Target, a CoA-binding protein from Candidatus Thermoplasmatota (possibly one domain of it): MALITQPQQVRRIAREAEVVAVVGMSLNRERSSYNIADRVRGLYRMYYVNPVYAGEEVRGETILSSLREVPEHIDIVDVFRNPRHVAPIMEEAVAVGGDVVWLQPGSESPEVIDAYRDKIDIIAHACLGVVVAGLS

Starting nanobody: QVQLQESGGGLVQPGGSLRLSCAASGLTSSNVDWSWYRQAPGKERELVATTFAKDGSTQYADSVKGRFTISRDNAKNTVSLQMNSLKPEDTAVYYCNLEILEKRRDGDYWGQGTQVTVSS

A model of the two together, with the target as the first chain:
């Protein structure tokens, strides 16, 4: 378990992933979670998690209240939350056995990264949408 | 559009006090959480204190507990941070953060930051 920083490893994870769970999915169209999820959804089997929006739909999919409700293995837990909300998300990701947590820009916390880097693989300081756009 | 403006930073000697303030313009809801973050040179931004809309409770980083007090004024759309017993390690740029919790209007807003320098 590690903080993954090598660009080729980051690209490989994005290329090989099949299931992505977006945590912090917002229906406010001005938010990054909405726009990045839209950009990548054709490449992955998508799940959307946000307790605030639980039960509402996005693109025909019901928004879930937690990662524990995702019915299959998660390759990437894609996090769009203020840093103060991220530790509980890390606990859920570890508990459900997600492969990697991808902390989108603005979600990073050195304290949370240090606390969880030995428990689950972490990508930080990168945007999944940008990485995916660079794959050929 | 919500805009945040911090004030109250400055230079102070160890053991001194400062009071930071942050005002929101364009804010139409009191269902908001306010936080203060700080970023020291060469370090990543860290959470200092939060005040929650739901129950008015507060949380503090261990490094500032007992020395700093966060407070909010919903009528004025402001948050303040009273910083007592300041230490050189409190030197940082302090950022105001506001989260709007309402569906469809949820948002996460940051101020420009105010410098606090604690030096003898």
């Amino acid at each position: 378990m590690a903080l993954i920083t090598q660009p080729q490893q980051v690209r490989r994870i994005a290329r090989e992933a099949e299931v992505v769970a977006v945590v912090g999915m917002s229906l406010n169209r001005e938010r990054s979670s909405y726009n990045i999820a839209d950009r990548v959804r054709g490449l992955y089997r998508m799940y959307y998690v946000n307790p605030v929006y639980a039960g509402e739909e996005v693109r025909g999919e019901t928004i879930l209240s937690s990662l524990r409700e995702v019915p299959e293995h998660i390759d990437i837990v894609d996090v769009f939350r203020n840093p103060r909300h991220v530790a509980p998300i890390m606990e859920e990701a570890v508990a459900v056995g997600g492969d990697v947590v991808w902390l989108q820009p603005g979600s990073e916390s050195p304290e949370v990264i240090d606390a969880y880097r030995d428990k689950i693989d972490i990508i930080a300081h990168a945007c999944l949408g940008v990485v995916v756009a660079g794959l050929s | 559009q919500v805009q945040l403006q911090e004030s109250g930073g400055g230079l102070v000697q160890p053991g001194g006090s400062l009071r930071l303030s942050c005002a929101a313009s364009g804010l139409t809801s009191s269902n908001v959480d306010w936080s203060w973050y700080r970023q020291a040179p060469g370090k990543e931004r860290e959470l200092v204190a939060t005040t929650f809309a739901k129950d008015g409770s507060t949380q503090y980083a261990d490094s500032v507990k007992g020395r700093f007090t966060i407070s909010r004024d919903n009528a004025k759309n402001t948050v303040s941070l009273q910083m007592n017993s300041l230490k050189p390690e409190d030197t940082a740029v302090y950022y105001c953060n506001l989260e709007i919790l309402e569906k469809r209007r949820d948002g996460d807003y940051w101020g420009q930051g105010t410098q606090v320098t604690v030096s003898s």

The site on the target combined loop residues S26, L27, N28, R31, V52, Y53, R81, N82 and H125 with strand residue E56 and helical residues P83, R84, H85, P110 and E111. At the start, the binder's D33 and E99 formed salt bridges with target R84, while the far end of CDR3 reached target R31, Y53 and E56. Numbering is sequential along each chain and follows no antibody scheme.

Nothing was measured in a lab: the structures were predicted, and each outcome was called from a computed interface score.

## Candidate 1

D33→E, F52→Y and N97→E together were superior to the starting design by the score. In CDR1, the longer E33 kept the salt bridge to target R84 and added a hydrogen bond to H85. In CDR2, Y52 lay against both of those residues, where phenylalanine had only grazed R84. In CDR3, E97 retained the hydrogen bond to target N82 and gained a salt bridge to R84.

Elsewhere, binder D108 traded its bond to target N82 for a salt bridge with R31, and binder E99 lost its bond to H85. Surrounding the positive R84 more fully probably helped, though no single change could be credited. All three were carried forward.

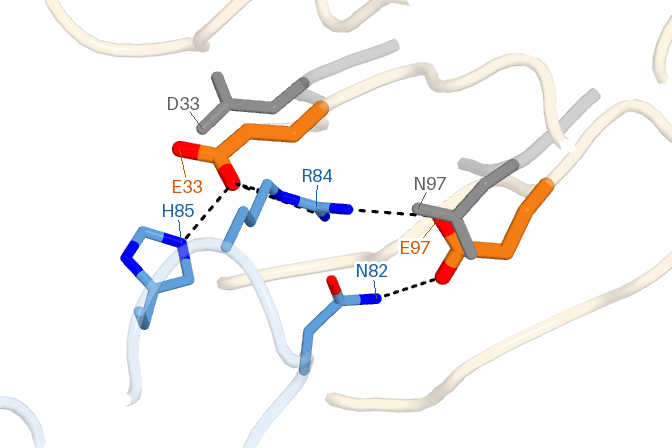
D33→E and N97→E beside target N82, R84 and H85, with old side chains in gray, new ones in orange and target residues in blue. These views use one predicted model apiece and draw its polar contacts as dashes; the description keeps to bonds found in a majority of the models.

## Candidate 2

With E33→D, Y52→D and K103→L, the candidate was far inferior to the running best by the score. The complex could not be placed reliably, so only the former contacts offered clues. The first two changes shortened one side chain and removed an aromatic ring beside target R84 and H85. In CDR3, K103 had rested on target V52 and Y53 while pairing with E56, and leucine could not supply that charge.

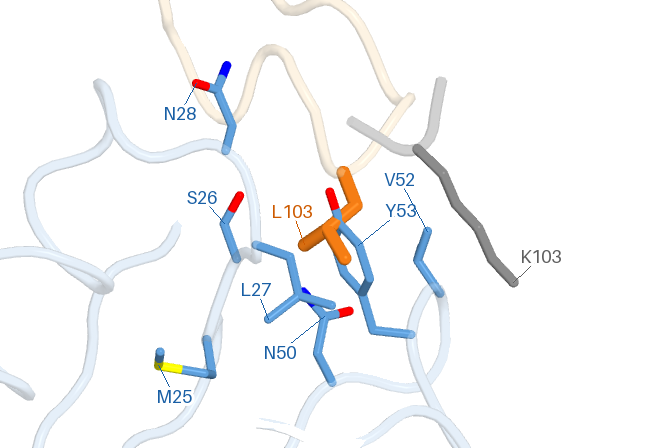
K103→L near target L27, V52 and Y53, with the variant laid onto the earlier design's pose.

## Candidate 3

By the score, D106→F alone was far inferior. This CDR3 aspartate had hydrogen-bonded to target S26 and Y53, formed a salt bridge with R31 and bonded to N28 through its backbone. The variant had no dependable pose. A bulky, uncharged ring cannot reproduce those side-chain bonds, which suggested that this polar spot suited a small carboxylate.

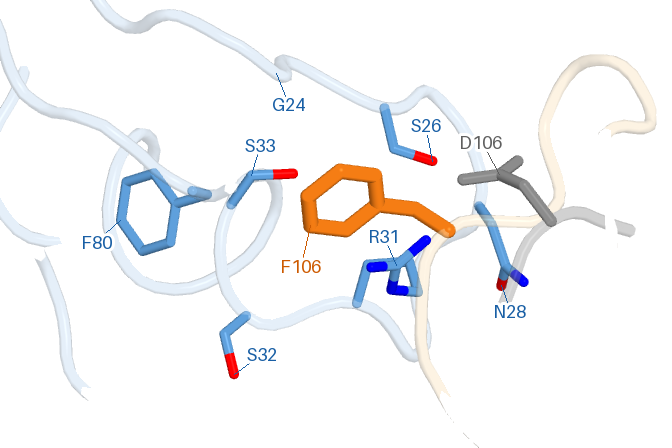
D106→F among target S26, N28 and R31, with the variant overlaid on the earlier design's pose.

## Candidate 4

The CDR3 changes K103→I, D106→G and G107→F gave a far inferior score, and the model did not settle on a binding mode. Isoleucine and glycine removed the charges that had paired with target E56 and R31, respectively. Phenylalanine added bulk where G107 had only brushed target R31. Either lost charge or crowding could have contributed.

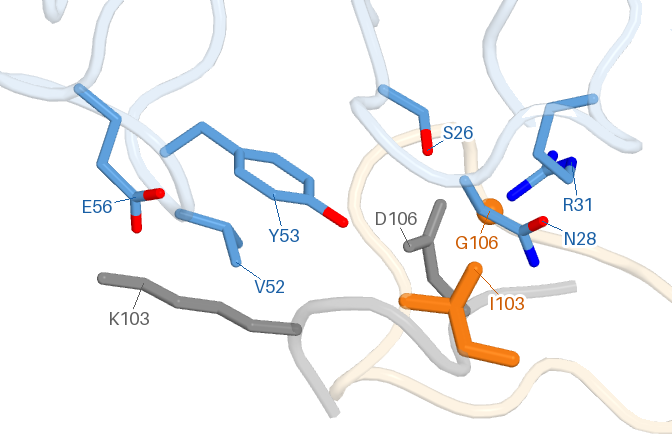
D106→G and K103→I near target S26, R31, Y53 and E56, with the variant superimposed on the earlier design's pose.

## Candidate 5

R104→S with D108→E, both in CDR3, was inferior by the score. S104 preserved the backbone hydrogen bond to target Y53 but lost arginine's contact with L27 and its salt bridge to E56. E108 lay against target N82 and hydrogen-bonded to it, giving up aspartate's salt bridge with R31. Binder Y52 also lost its packing against target R84. The new contact apparently did not make up for two lost salt bridges.

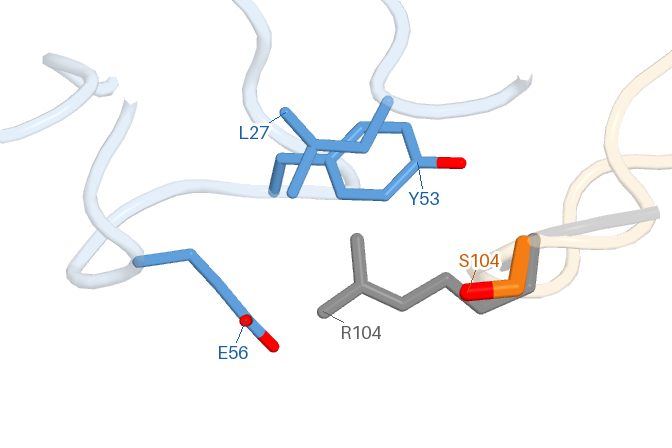
R104→S beside target L27, Y53 and E56.

## Candidate 6

The single CDR2 change T50→S was far superior by the score and became part of the running best. Both threonine and serine sat against target R84. Farther away, an unfavorable approach to the negative target E111 passed from binder E46 to binder D62. These contacts did not explain so large a gain. One possibility was that removing a methyl group let R84 settle more comfortably among its partners.

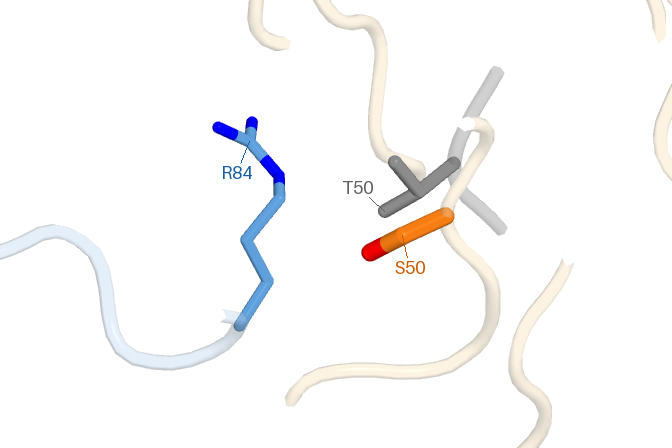
T50→S next to target R84.

## Candidate 7

Combining E99→Y, R104→E and D108→K in CDR3 left the candidate far inferior to the new running best by the score. Its placement was uncertain. Tyrosine removed the charge with which E99 had bridged target R81 and R84. The other two changes reversed charges that had complemented target E56 and R31, so repulsion would be expected in the earlier pose.

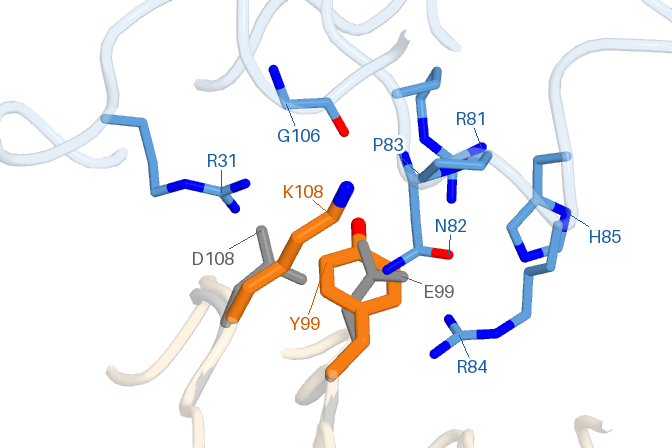
E99→Y and D108→K near target R31, R81, N82 and R84, with the variant laid onto the earlier design's pose.

## Candidate 8

E33→D, a return to the starting residue, was far inferior by the score. Glutamate had lain along target R84, formed a salt bridge with it and hydrogen-bonded to H85, whereas aspartate made only faint contact with either. Binder S50 lost its contact with R84, and binder Y52 lost a hydrogen bond to that residue's backbone. Binder E99 regained its bond to H85, and the like-charge approach to target E111 shifted back to binder E46.

With charge unchanged, the likely cause was reach. Aspartate had bridged R84 in the starting design, so the need for an extra methylene seemed to depend on the surrounding residues.

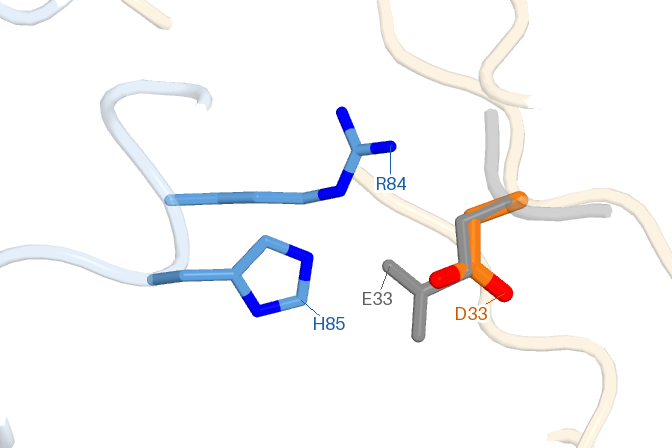
E33→D beside target R84 and H85.

## Candidate 9

The score placed E33→L with Y52→F far below the running best, and no trustworthy pose emerged. Leucine could replace neither glutamate's salt bridge to target R84 nor its hydrogen bond to H85. Phenylalanine kept the ring but lacked the hydroxyl available for bonding to the R84 backbone. Hydrophobic contact alone seemed insufficient here, although the two changes were not separated.

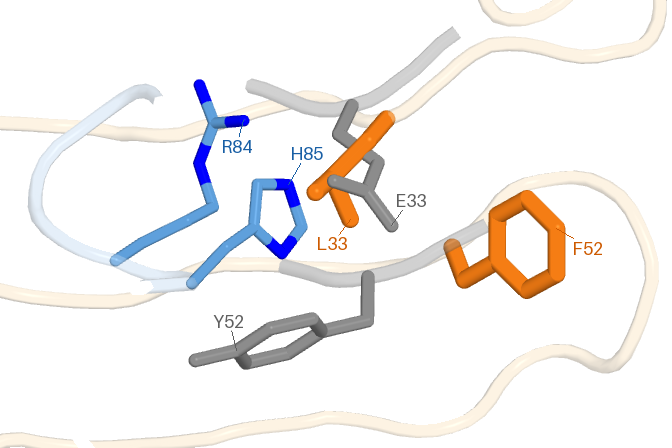
E33→L and Y52→F near target R84 and H85.

## Candidate 10

S35→N, S50→R and E99→Y were jointly far inferior by the score, with the binder's position left unresolved. All three original residues had engaged target R84: S35 from CDR1 by a hydrogen bond, S50 by close contact, and E99 by a salt bridge. The changes added bulk, introduced a positive charge and removed a negative one, all plausibly unwelcome around an arginine.

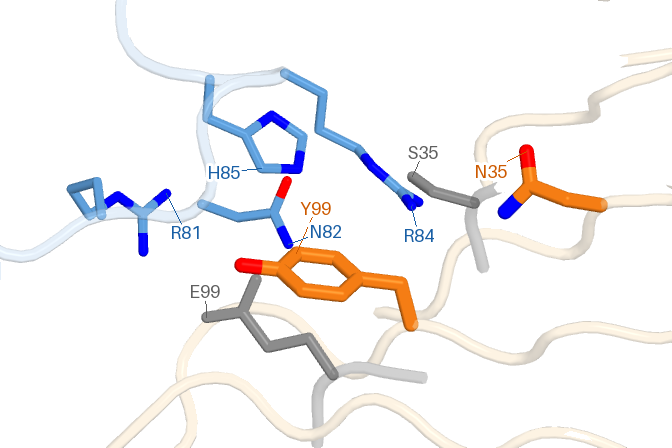
E99→Y and S35→N near target R81, N82, R84 and H85.

## Candidate 11

For L101→F with R104→N, the score was far inferior and the predicted arrangement unreliable. L101 in CDR3 had only skimmed target V52, and there was no evidence that a larger ring could fit there. Asparagine lacked the length and charge with which R104 had reached target L27 and E56. The share of each change remained unknown.

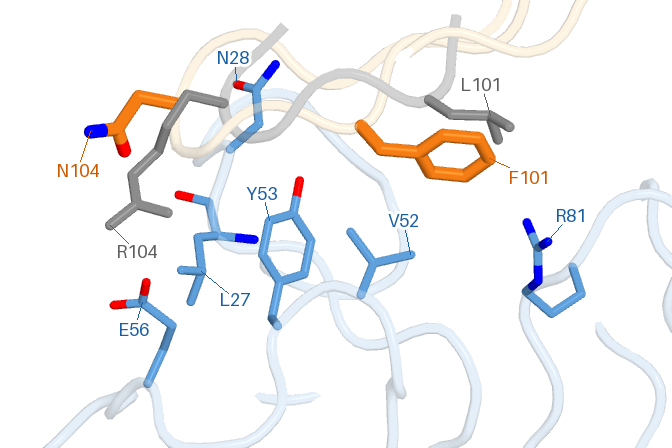
R104→N and L101→F near target L27, V52, Y53 and E56.

## Candidate 12

V32→Y, E97→N and K103→P produced a candidate far inferior by the score, without a well-defined complex. V32 in CDR1 had no consistent target contact, so its role was unclear. Asparagine removed the charge that E97 had offered target R84. Proline eliminated the salt bridge to target E56 and may also have distorted CDR3.

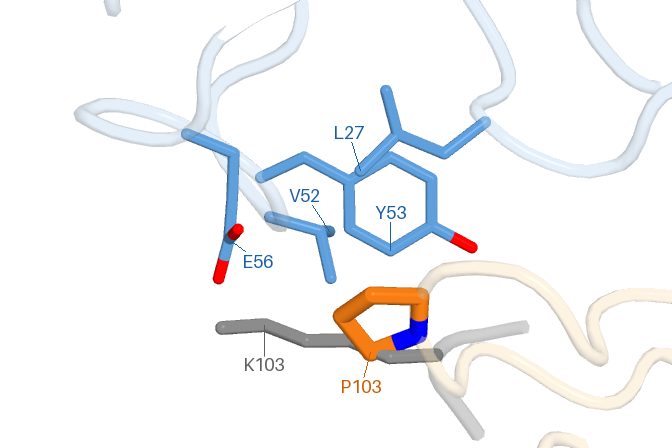
K103→P near target L27, V52, Y53 and E56.

## Candidate 13

By the score, the pair K103→M and D106→Q was far inferior. No reliable pose was available to inspect. Methionine resembles lysine's long aliphatic stem, and glutamine can still form hydrogen bonds, but neither carries a charge. The result suggested that at least one of the salt bridges, to target E56 or R31, mattered, although glutamine's extra length could also have interfered.

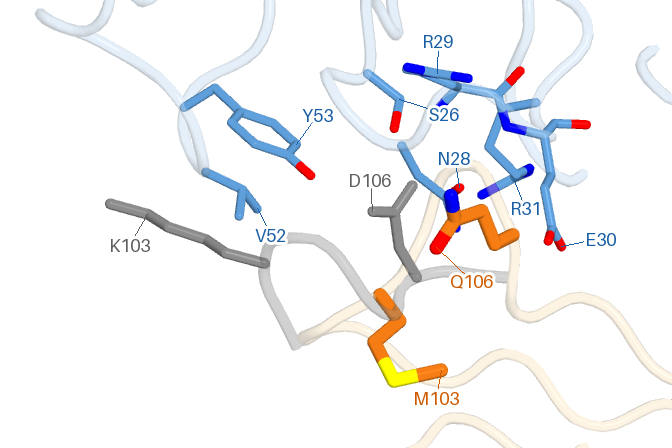
D106→Q and K103→M near target S26, R31, V52 and Y53, with the variant overlaid on the earlier design's pose.

## Candidate 14

S50→M together with R104→N proved far inferior by the score. M50 still touched target R84, but binder E33 and Y52 no longer nestled against that arginine, and Y52 lost its bond to the R84 backbone. N104 kept only its backbone bond to target Y53, losing L27 and E56. Binder D108 gained a bond to target N82, while binder E46 again approached the like-charged target E111. Crowding around R84 and the missing salt bridge were both plausible causes.

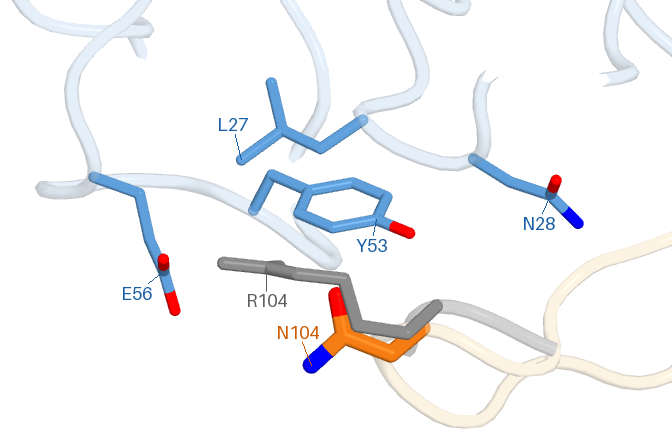
R104→N beside target L27, N28, Y53 and E56.

## Candidate 15

S35→G with K54→E was superior by the score, and both changes were kept. Glycine gave up serine's hydrogen bond to target R84 and hardly contacted it, while binder S50 gained a hydrogen bond to that arginine. Position 54 in CDR2 had no persistent target contact before or after. Extra room for R84 may have helped, as may a more negative binder facing an arginine-rich site, but neither effect was isolated.

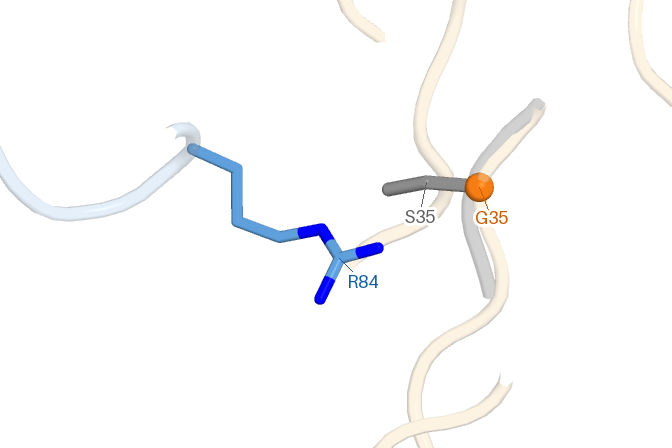
S35→G next to target R84.

## The resulting design

Candidate 15 was the overall best, far superior to the start by the score and with a confidently predicted interface. It carried D33→E, S35→G, T50→S, F52→Y, K54→E and N97→E.

Final sequence: QVQLQESGGGLVQPGGSLRLSCAASGLTSSNVEWGWYRQAPGKERELVASTYAEDGSTQYADSVKGRFTISRDNAKNTVSLQMNSLKPEDTAVYYCELEILEKRRDGDYWGQGTQVTVSS

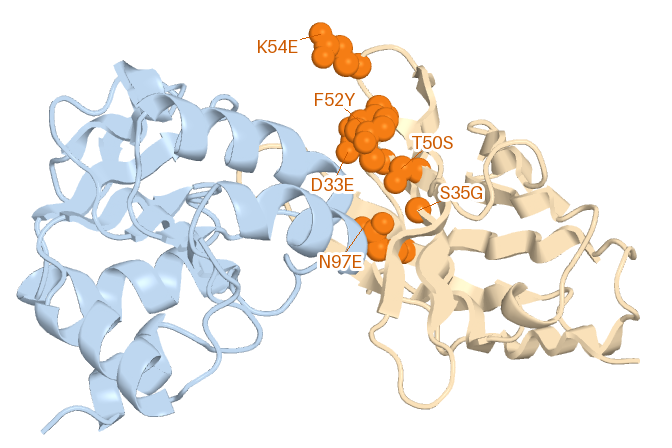
The whole final complex, with the target in pale blue, the binder in pale orange and side chains that differ from the start as orange spheres.

## What the predictions favored

The predictions favored a roomy, acidic cradle for target R84. Binder E33, E97 and E99 supplied its salt bridges and also reached target H85, N82 and R81, respectively. Binder Y52 contributed a ring and a hydrogen bond, while S50 and G35 kept the surroundings small. Single changes supported glutamate over aspartate at 33 and serine over threonine at 50.

At the second patch, the favored CDR3 matched the target's mixed charges. Long, positive K103 and R104 paired with target E56 while covering V52, Y53 and L27. D106 and D108 paired with target R31, and D106 also bonded to S26 and Y53. Framework residues Y37, E44, L47 and D62 added contacts but were never varied.

The predictions argued against shortening binder E33 or placing a hydrophobic ring at 106. On the less direct evidence of combined changes, they also disfavored bulk at binder positions 35 and 50, and neutralizing or reversing the charges that faced target R31, E56, R81 and R84.